# Mutations in a nanobody against a bacterial DUF4258 domain-containing protein

The target is a DUF4258 domain-containing protein from bacteria.

Target sequence: MAEQKELNRVKLIISEDTRHLMEKRHILDEDIQRVINYAEATGSKLLIRHTGHYLAYHRPVSVTYWVEYLPRDDGFMVYNTYSHRMEINEEVKE

Starting nanobody, numbered sequentially rather than by an antibody scheme: QVQLAETGGGLVQPGGARTLSCAASESNFKDLILGWYRQAPGKPRELVAEINLNGGTLYGDSLKGRFTISRDNAANTVNLQMNNLAPEDTALYYCNAIRRNARNPKDYWGQGTQVTVSS

The predicted pose of the binder on its target:
Amino acid sequence: MAEQKELNRVKLIISEDTRHLMEKRHILDEDIQRVINYAEATGSKLLIRHTGHYLAYHRPVSVTYWVEYLPRDDGFMVYNTYSHRMEINEEVKE
Amino acid sequence: QVQLAETGGGLVQPGGARTLSCAASESNFKDLILGWYRQAPGKPRELVAEINLNGGTLYGDSLKGRFTISRDNAANTVNLQMNNLAPEDTALYYCNAIRRNARNPKDYWGQGTQVTVSS
């Protein structure tokens, strides 16, 4: 119940410039919502000292998403987001 | 608690300019994220500008170039320079401060100062 409610209530505040970056980088609102929901639920987030913004990441499948954000009174303001694909090479056993 | 007091509002002719100022009662002013928001009648409150601890700025959509936010950590003030004002800029302008906290940032708001751009 609480998890469903938090997922349904991760409201994003996104400027047009950031929307353009998301489109260019193929990052969906849902990708950002998953990162923020995970970070807020677990506390797994970094503080960028010189801006005061949070930085968090989450890798639900094979793509790692990074979100720079801050909780606000009526949502989560998104300052930047990017992603990368990482292939984890398992140790070769012979 | 952070207390915020806005000044500089008033009546402005179209095309005119105005500087809003906000004084903060806070011993650690340099550690605040500061901003300006506005709310016109019948509209939701919207971001005008934000300035972070390192002087980096963020502006609301279509306000870049006309509005400039700055901070003076020695004077405990954050200022908003508004140029080329138009009637759609008429709103109550609020100073905002966010206390940096590792877990739960907290917003503080001023009472607001009215800017009215006459047609």

All structures and binding effects described here are computed predictions, not laboratory measurements.

## Isoleucine 33 to glutamine

Against the starting design, this CDR1 variant is predicted to bind more weakly. Binder Ile33 rests against target Gly52, whereas with glutamine the complex cannot be modelled reliably. Glycine leaves its backbone exposed, and a nonpolar side chain probably covers it better than a flexible amide that needs hydrogen-bond partners. The starting design remains the incumbent.

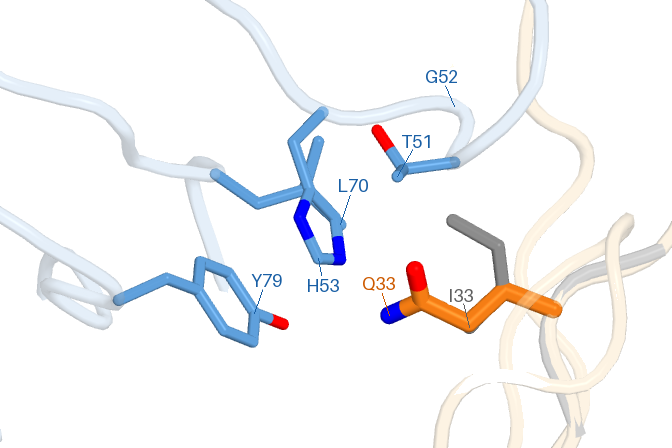
Isoleucine 33 to glutamine, laid onto the earlier pose, with the old side chain gray, the new one orange, and target Thr51, Gly52, His53, Leu70 and Tyr79 blue. These views use one predicted model apiece and draw its polar contacts as dashes; only those that persist from model to model count as bonds in the text.

## Arginine 100 to proline

With this mutation in CDR3, binding is expected to improve. Arg100 only grazes target Leu47 and Gly52, while proline settles against Gly52. Elsewhere, binder Leu58 gains contact with target Met77, and binder Ala102 loses its backbone hydrogen bond to target Tyr54. The compact ring plausibly fits the surface while restraining the loop. Pro100 is carried forward.

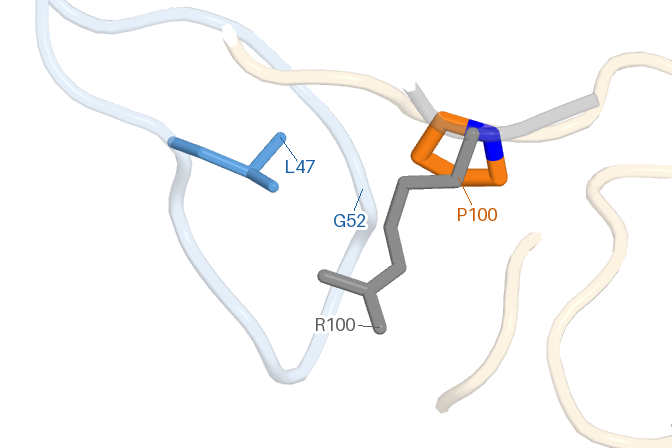
Arginine 100 to proline, beside target Leu47 and Gly52.

## Arginine 103 to valine

This CDR3 variant will presumably bind on par with the incumbent. Arg103 hydrogen-bonds to target Tyr54 through its backbone, and valine makes no lasting contact with the target. Neither that bond nor the positive charge appears essential. The incumbent keeps Arg103.

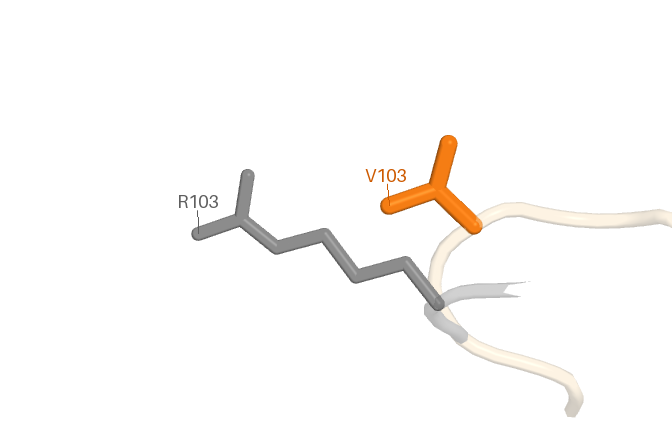
Arginine 103 to valine, with the old binder laid onto the new pose and no target residue near enough to draw.

## Isoleucine 33 to arginine

With arginine at this CDR1 position, the modelled grip is far looser than before. In the incumbent, Ile33 only brushes target Thr51, His53 and Leu70, yet the variant finds no dependable binding arrangement. Together with the glutamine result, this suggests a site that accommodates longer, polar side chains poorly, even where the existing contacts look light. Ile33 stays.

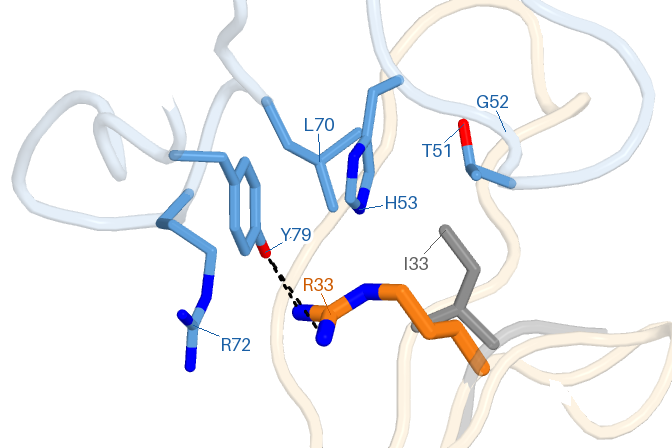
Isoleucine 33 to arginine, among target Thr51, Gly52, His53, Leu70, Arg72 and Tyr79.

## Proline 105 to tyrosine

For this CDR3 mutation, predicted binding is steady. Pro105 lies against target Tyr54 and Pro71. Tyrosine keeps the Pro71 contact and adds a hydrogen bond to that residue's backbone, but gives up the packing against Tyr54. The salt bridge from binder Glu50 to target Arg72 also goes, as does the hydrogen bond from binder Trp109 to target Asp73. Gains and losses may cancel, and Pro105 is retained.

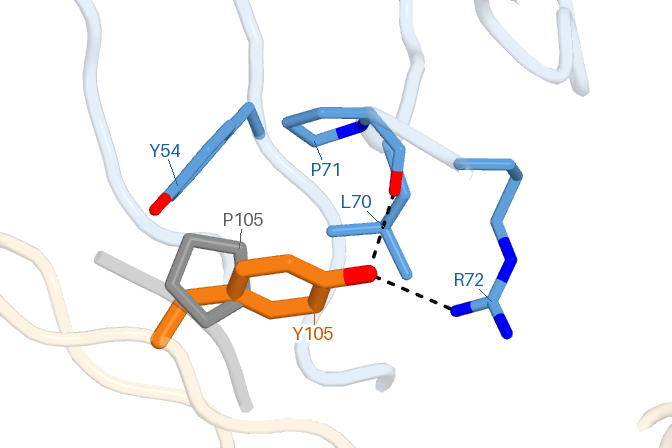
Proline 105 to tyrosine, with target Tyr54, Leu70, Pro71 and Arg72.

## Asparagine 104 to aspartate

Compared with the incumbent, this CDR3 variant is computed to bind more weakly. Asn104 skims target Tyr54, while aspartate holds no stable contact, and binder Leu58 parts from target Met77. Since the two side chains are nearly the same size, the new charge or its effect on loop shape is the likelier cause. The mutation is dropped.

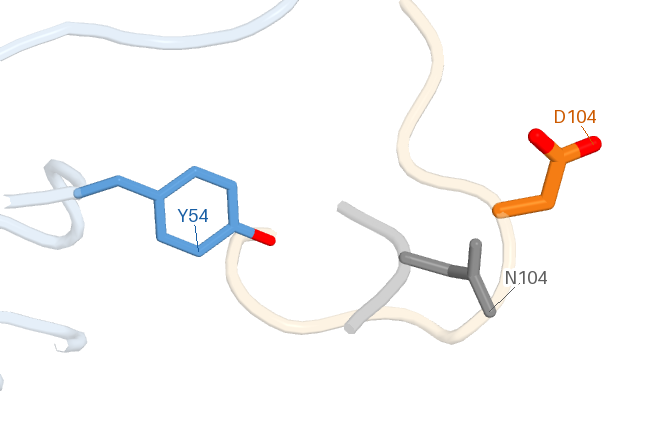
Asparagine 104 to aspartate, near target Tyr54.

## Proline 100 to methionine

If methionine takes this CDR3 position, binding is predicted to weaken. It reaches more of the target than proline does, adding Tyr54 and Leu70 to the Gly52 contact, although binder Leu58 loses target Met77. The wider reach does not explain the result. Proline outperforms both arginine and methionine, which suggests that a restrained backbone matters more here than a long side chain. Pro100 stays.

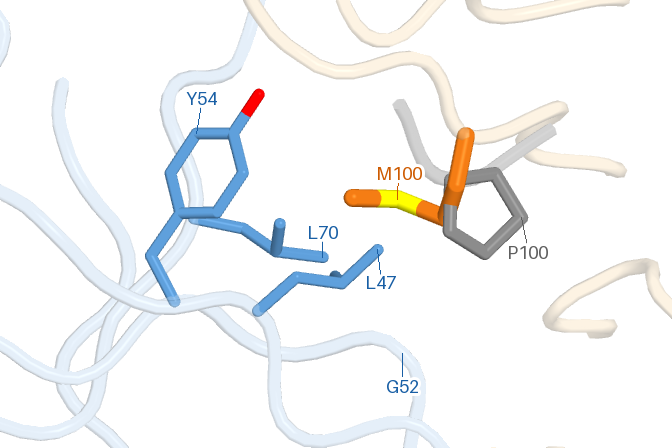
Proline 100 to methionine, with target Leu47, Gly52, Tyr54 and Leu70.

## Glutamate 50 to glutamine

This CDR2 variant is expected to show far weaker binding than the incumbent. Glu50 forms a salt bridge with target Arg72, and both hydrogen-bonds to and leans against target Tyr79. Glutamine preserves the shape but removes the charge and exchanges an acceptor oxygen for a donor group, and no convincing complex emerges. The carboxylate itself therefore seems important, and Glu50 is kept.

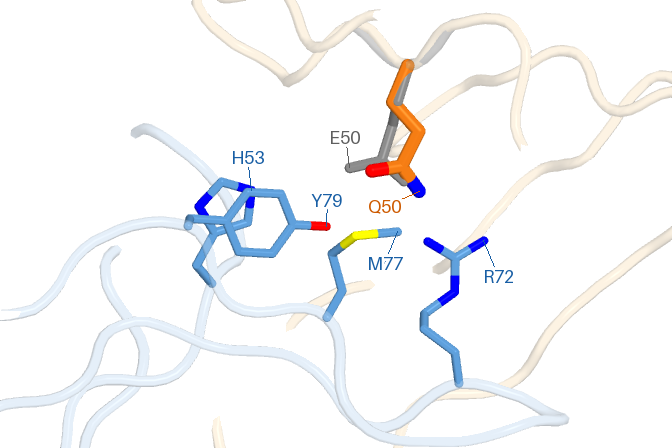
Glutamate 50 to glutamine, laid onto the earlier pose, with target His53, Arg72, Met77 and Tyr79.

## Asparagine 52 to histidine

The predicted grip of this CDR2 variant is looser than before. Histidine presses against target Thr51 and His53, which Asn52 touches only lightly, but the nanobody shifts on the target. Binder Glu50 loses its salt bridge to target Arg72, binder Leu58 leaves target Met77, and binder Trp109 loses its hydrogen bond to target Asp73. The larger ring seems to gain local contact at the expense of overall fit. Asn52 remains.

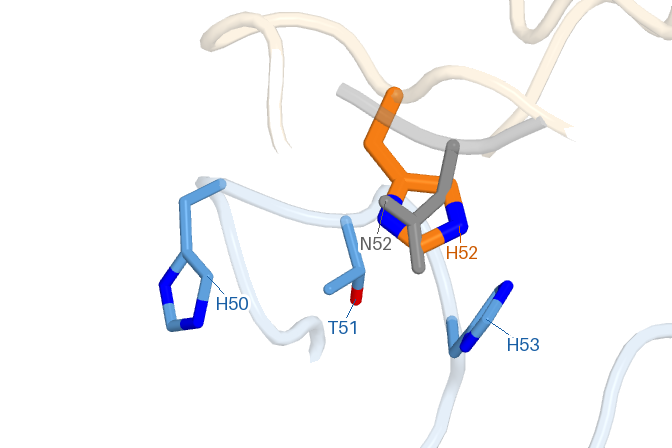
Asparagine 52 to histidine, beside target His50, Thr51 and His53.

## Proline 105 to isoleucine

For isoleucine at this CDR3 position, computed binding holds about level. It covers target Tyr54 and Pro71 as proline does, and binder Leu53 gains contact with target Thr51. A medium-sized aliphatic side chain can apparently stand in for the ring in this version of the loop. The incumbent is unchanged.

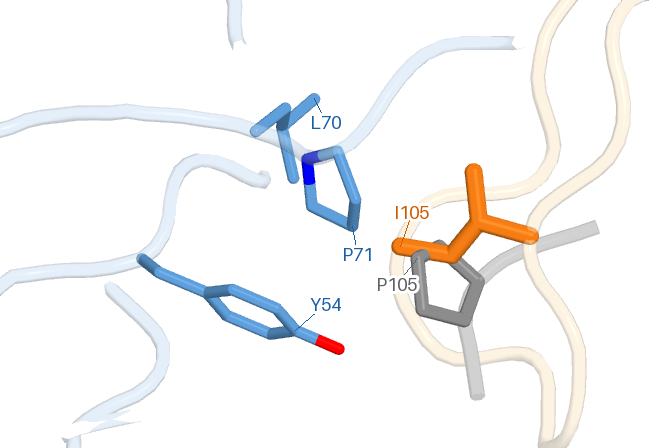
Proline 105 to isoleucine, with target Tyr54, Leu70 and Pro71.

## Leucine 53 to proline

Set against the incumbent, this CDR2 variant is predicted to bind tighter. Leu53 makes only glancing contact with the target loop at Arg49, His50 and Thr51, whereas proline nestles against His50 and Thr51. Hydrogen bonds from binder Asn96 to target Arg72 and from binder Trp109 to target Asp73 disappear. Closer packing and a stiffer CDR2 probably outweigh them. Pro53 joins Pro100 in the incumbent.

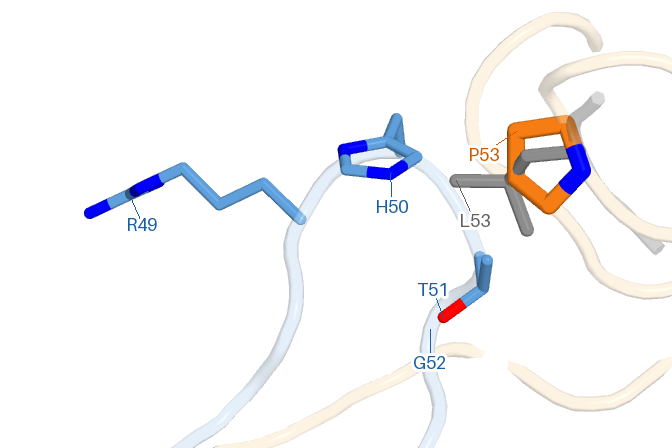
Leucine 53 to proline, along target Arg49, His50, Thr51 and Gly52.

## Glutamate 50 to tyrosine

If tyrosine is introduced at this CDR2 position, binding is expected to weaken sharply. The incumbent's Glu50 still engages target Arg72 and Tyr79, while the variant cannot be placed on the target with any certainty. Bulk may contribute, but the similarly poor glutamine result points to the missing carboxylate as the shared problem. Glu50 stays.

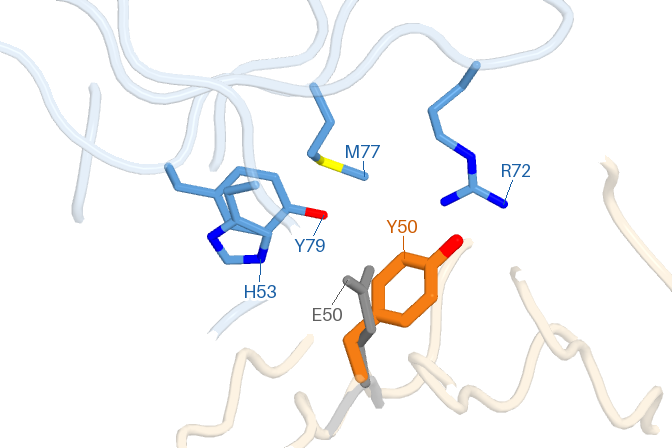
Glutamate 50 to tyrosine, laid onto the earlier pose, with target His53, Arg72, Met77 and Tyr79.

## Asparagine 104 to glycine

This CDR3 variant is predicted to show stronger binding than the incumbent. Asparagine's faint contact with target Tyr54 gives way to a hydrogen bond from the glycine backbone, while binder Arg103 loses its own backbone bond to that tyrosine. Binder Asp107 no longer sits close to the like-charged target Asp73. Glycine may allow a turn that suits Tyr54 and eases this repulsion.

The gain comes despite the loss of the salt bridge between binder Glu50 and target Arg72, so that bridge alone may not explain the value of glutamate. Gly104 is carried forward.

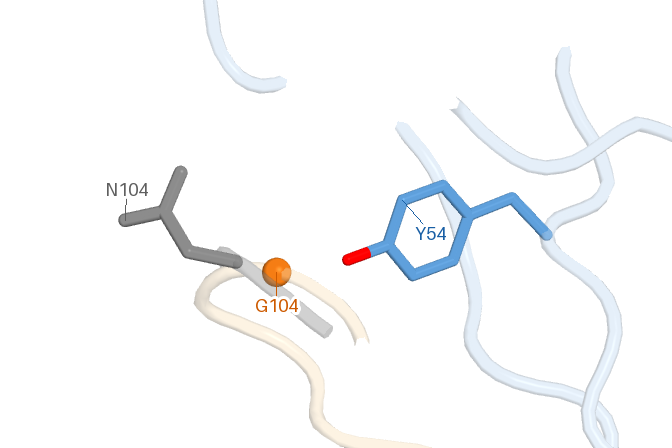
Asparagine 104 to glycine, beside target Tyr54.

## Leucine 58 to isoleucine

The modelled grip of this CDR2 variant is no tighter or looser than before. Leu58 spans target Met77 and Tyr79, and isoleucine keeps only Tyr79. Binder Ser62 gains a backbone hydrogen bond to target Glu16, while binder Asp107 again approaches target Asp73. These changes may offset one another. Leu58 is retained.

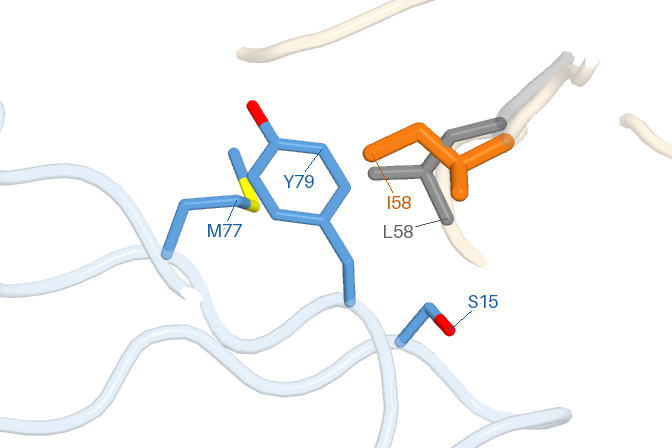
Leucine 58 to isoleucine, with target Ser15, Met77 and Tyr79.

## Glycine 104 to isoleucine

For this CDR3 mutation, predicted binding is much lower. The backbone hydrogen bond to target Tyr54 is replaced by marginal contact. Binder Asn96 regains its hydrogen bond to target Arg72, but binder Asp107 is back near target Asp73. Asparagine, aspartate and isoleucine all fare worse than glycine, consistent with a turn that needs backbone freedom, which a beta-branched residue particularly restricts. Gly104 stays.

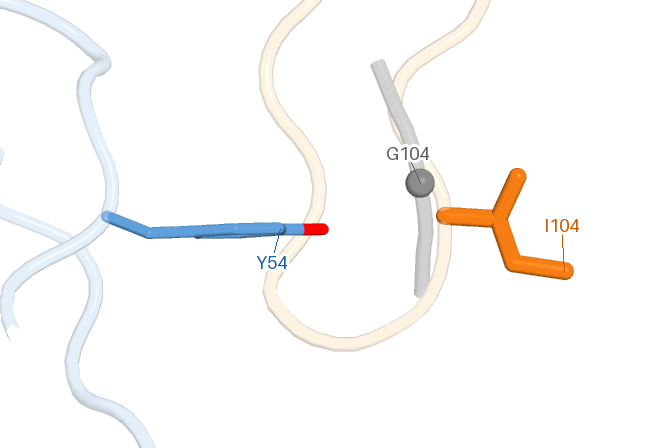
Glycine 104 to isoleucine, beside target Tyr54.

## Proline 105 to alanine

Relative to the incumbent, this CDR3 variant is computed to bind far more weakly. Pro105 now sits against target Leu70 and Pro71, and alanine scarcely reaches these or target Tyr54. Binder Ala102 loses its backbone bond to Tyr54, binder Leu58 loses target Met77, and binder Asp107 nears target Asp73. Removing the ring probably costs both nonpolar contact and loop organization. The mutation is set aside.

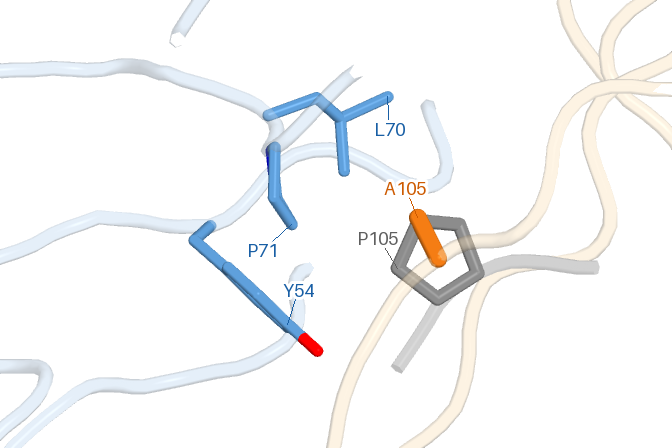
Proline 105 to alanine, with target Tyr54, Leu70 and Pro71.

## Proline 105 to phenylalanine

With phenylalanine at the same position, binding is expected to weaken greatly. In place of proline's fit against target Leu70 and Pro71, there is no trustworthy model of the complex, so contacts cannot explain the loss. The similarly sized tyrosine is tolerated in an earlier step, before the binder acquires Pro53 and Gly104. The present loop may have less room for an aromatic ring, or tyrosine's hydrogen bond may compensate for its bulk. These steps do not separate the two possibilities. Pro105 stays.

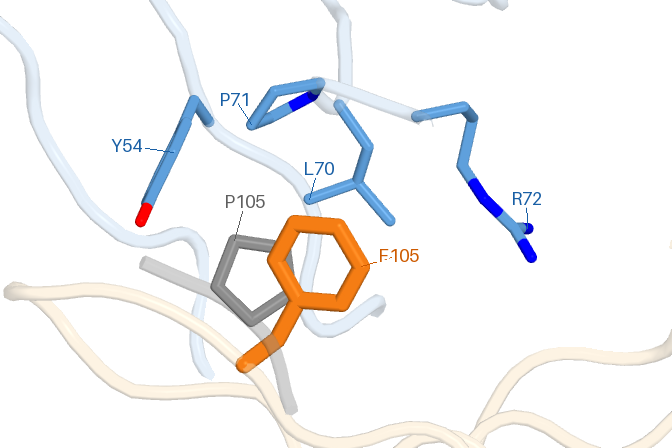
Proline 105 to phenylalanine, with target Tyr54, Leu70, Pro71 and Arg72.

## The design with Pro53, Pro100 and Gly104

The best design combines leucine 53 to proline, arginine 100 to proline and asparagine 104 to glycine. It is predicted to bind far better than the starting nanobody, and its interface is modelled with confidence.

Final sequence: QVQLAETGGGLVQPGGARTLSCAASESNFKDLILGWYRQAPGKPRELVAEINPNGGTLYGDSLKGRFTISRDNAANTVNLQMNNLAPEDTALYYCNAIRPNARGPKDYWGQGTQVTVSS

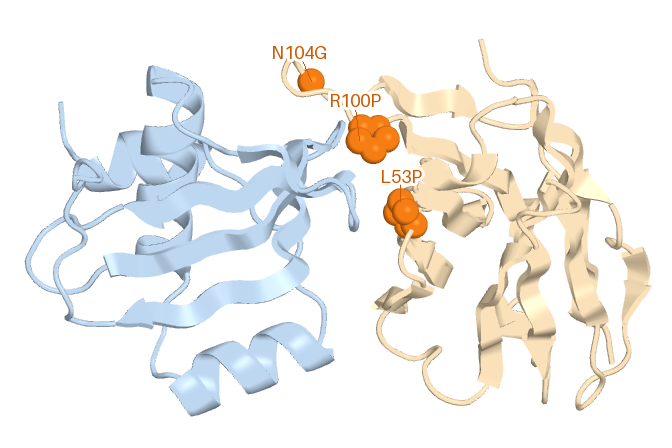
The final complex, with the target pale blue, the binder pale orange and the side chains that differ from the start as orange spheres.

## What this target wants from a binder

The predictions favor compact side chains and suitable loop geometry over longer reach. In CDR3, they favor Pro100 against target Leu47 and Gly52, and Pro105 against target Leu70 and Pro71. Between these prolines, glycine is preferred at 104, where its backbone joins those of binder Asn101 and Ala102 in hydrogen-bonding to target Tyr54.

In CDR1 and CDR2, they favor nonpolar Ile33 over target Gly52, the Glu50 carboxylate at target Tyr79, small Asn52 beside target Thr51, and Pro53 against target His50 and Thr51. Either leucine or isoleucine at binder position 58 serves to cover target Tyr79.

Other modelled contacts are untested by mutation. Target Arg72 receives a hydrogen bond from binder Tyr37, packing from binder Ile98 and a salt bridge from binder Asp107. Binder Asn54 pairs backbone to backbone with target His50, and the binder's framework residues Asp61 and Lys64 meet target Glu16 and Asp17, respectively.

The predictions argue against long polar residues at binder position 33, loss of the carboxylate at 50, a bulky ring at 52, long flexible side chains at 100, and aspartate or isoleucine at 104. Alanine and phenylalanine at 105 are strongly disfavored in the final design, and the earlier tolerance of tyrosine and isoleucine there may not carry over to it.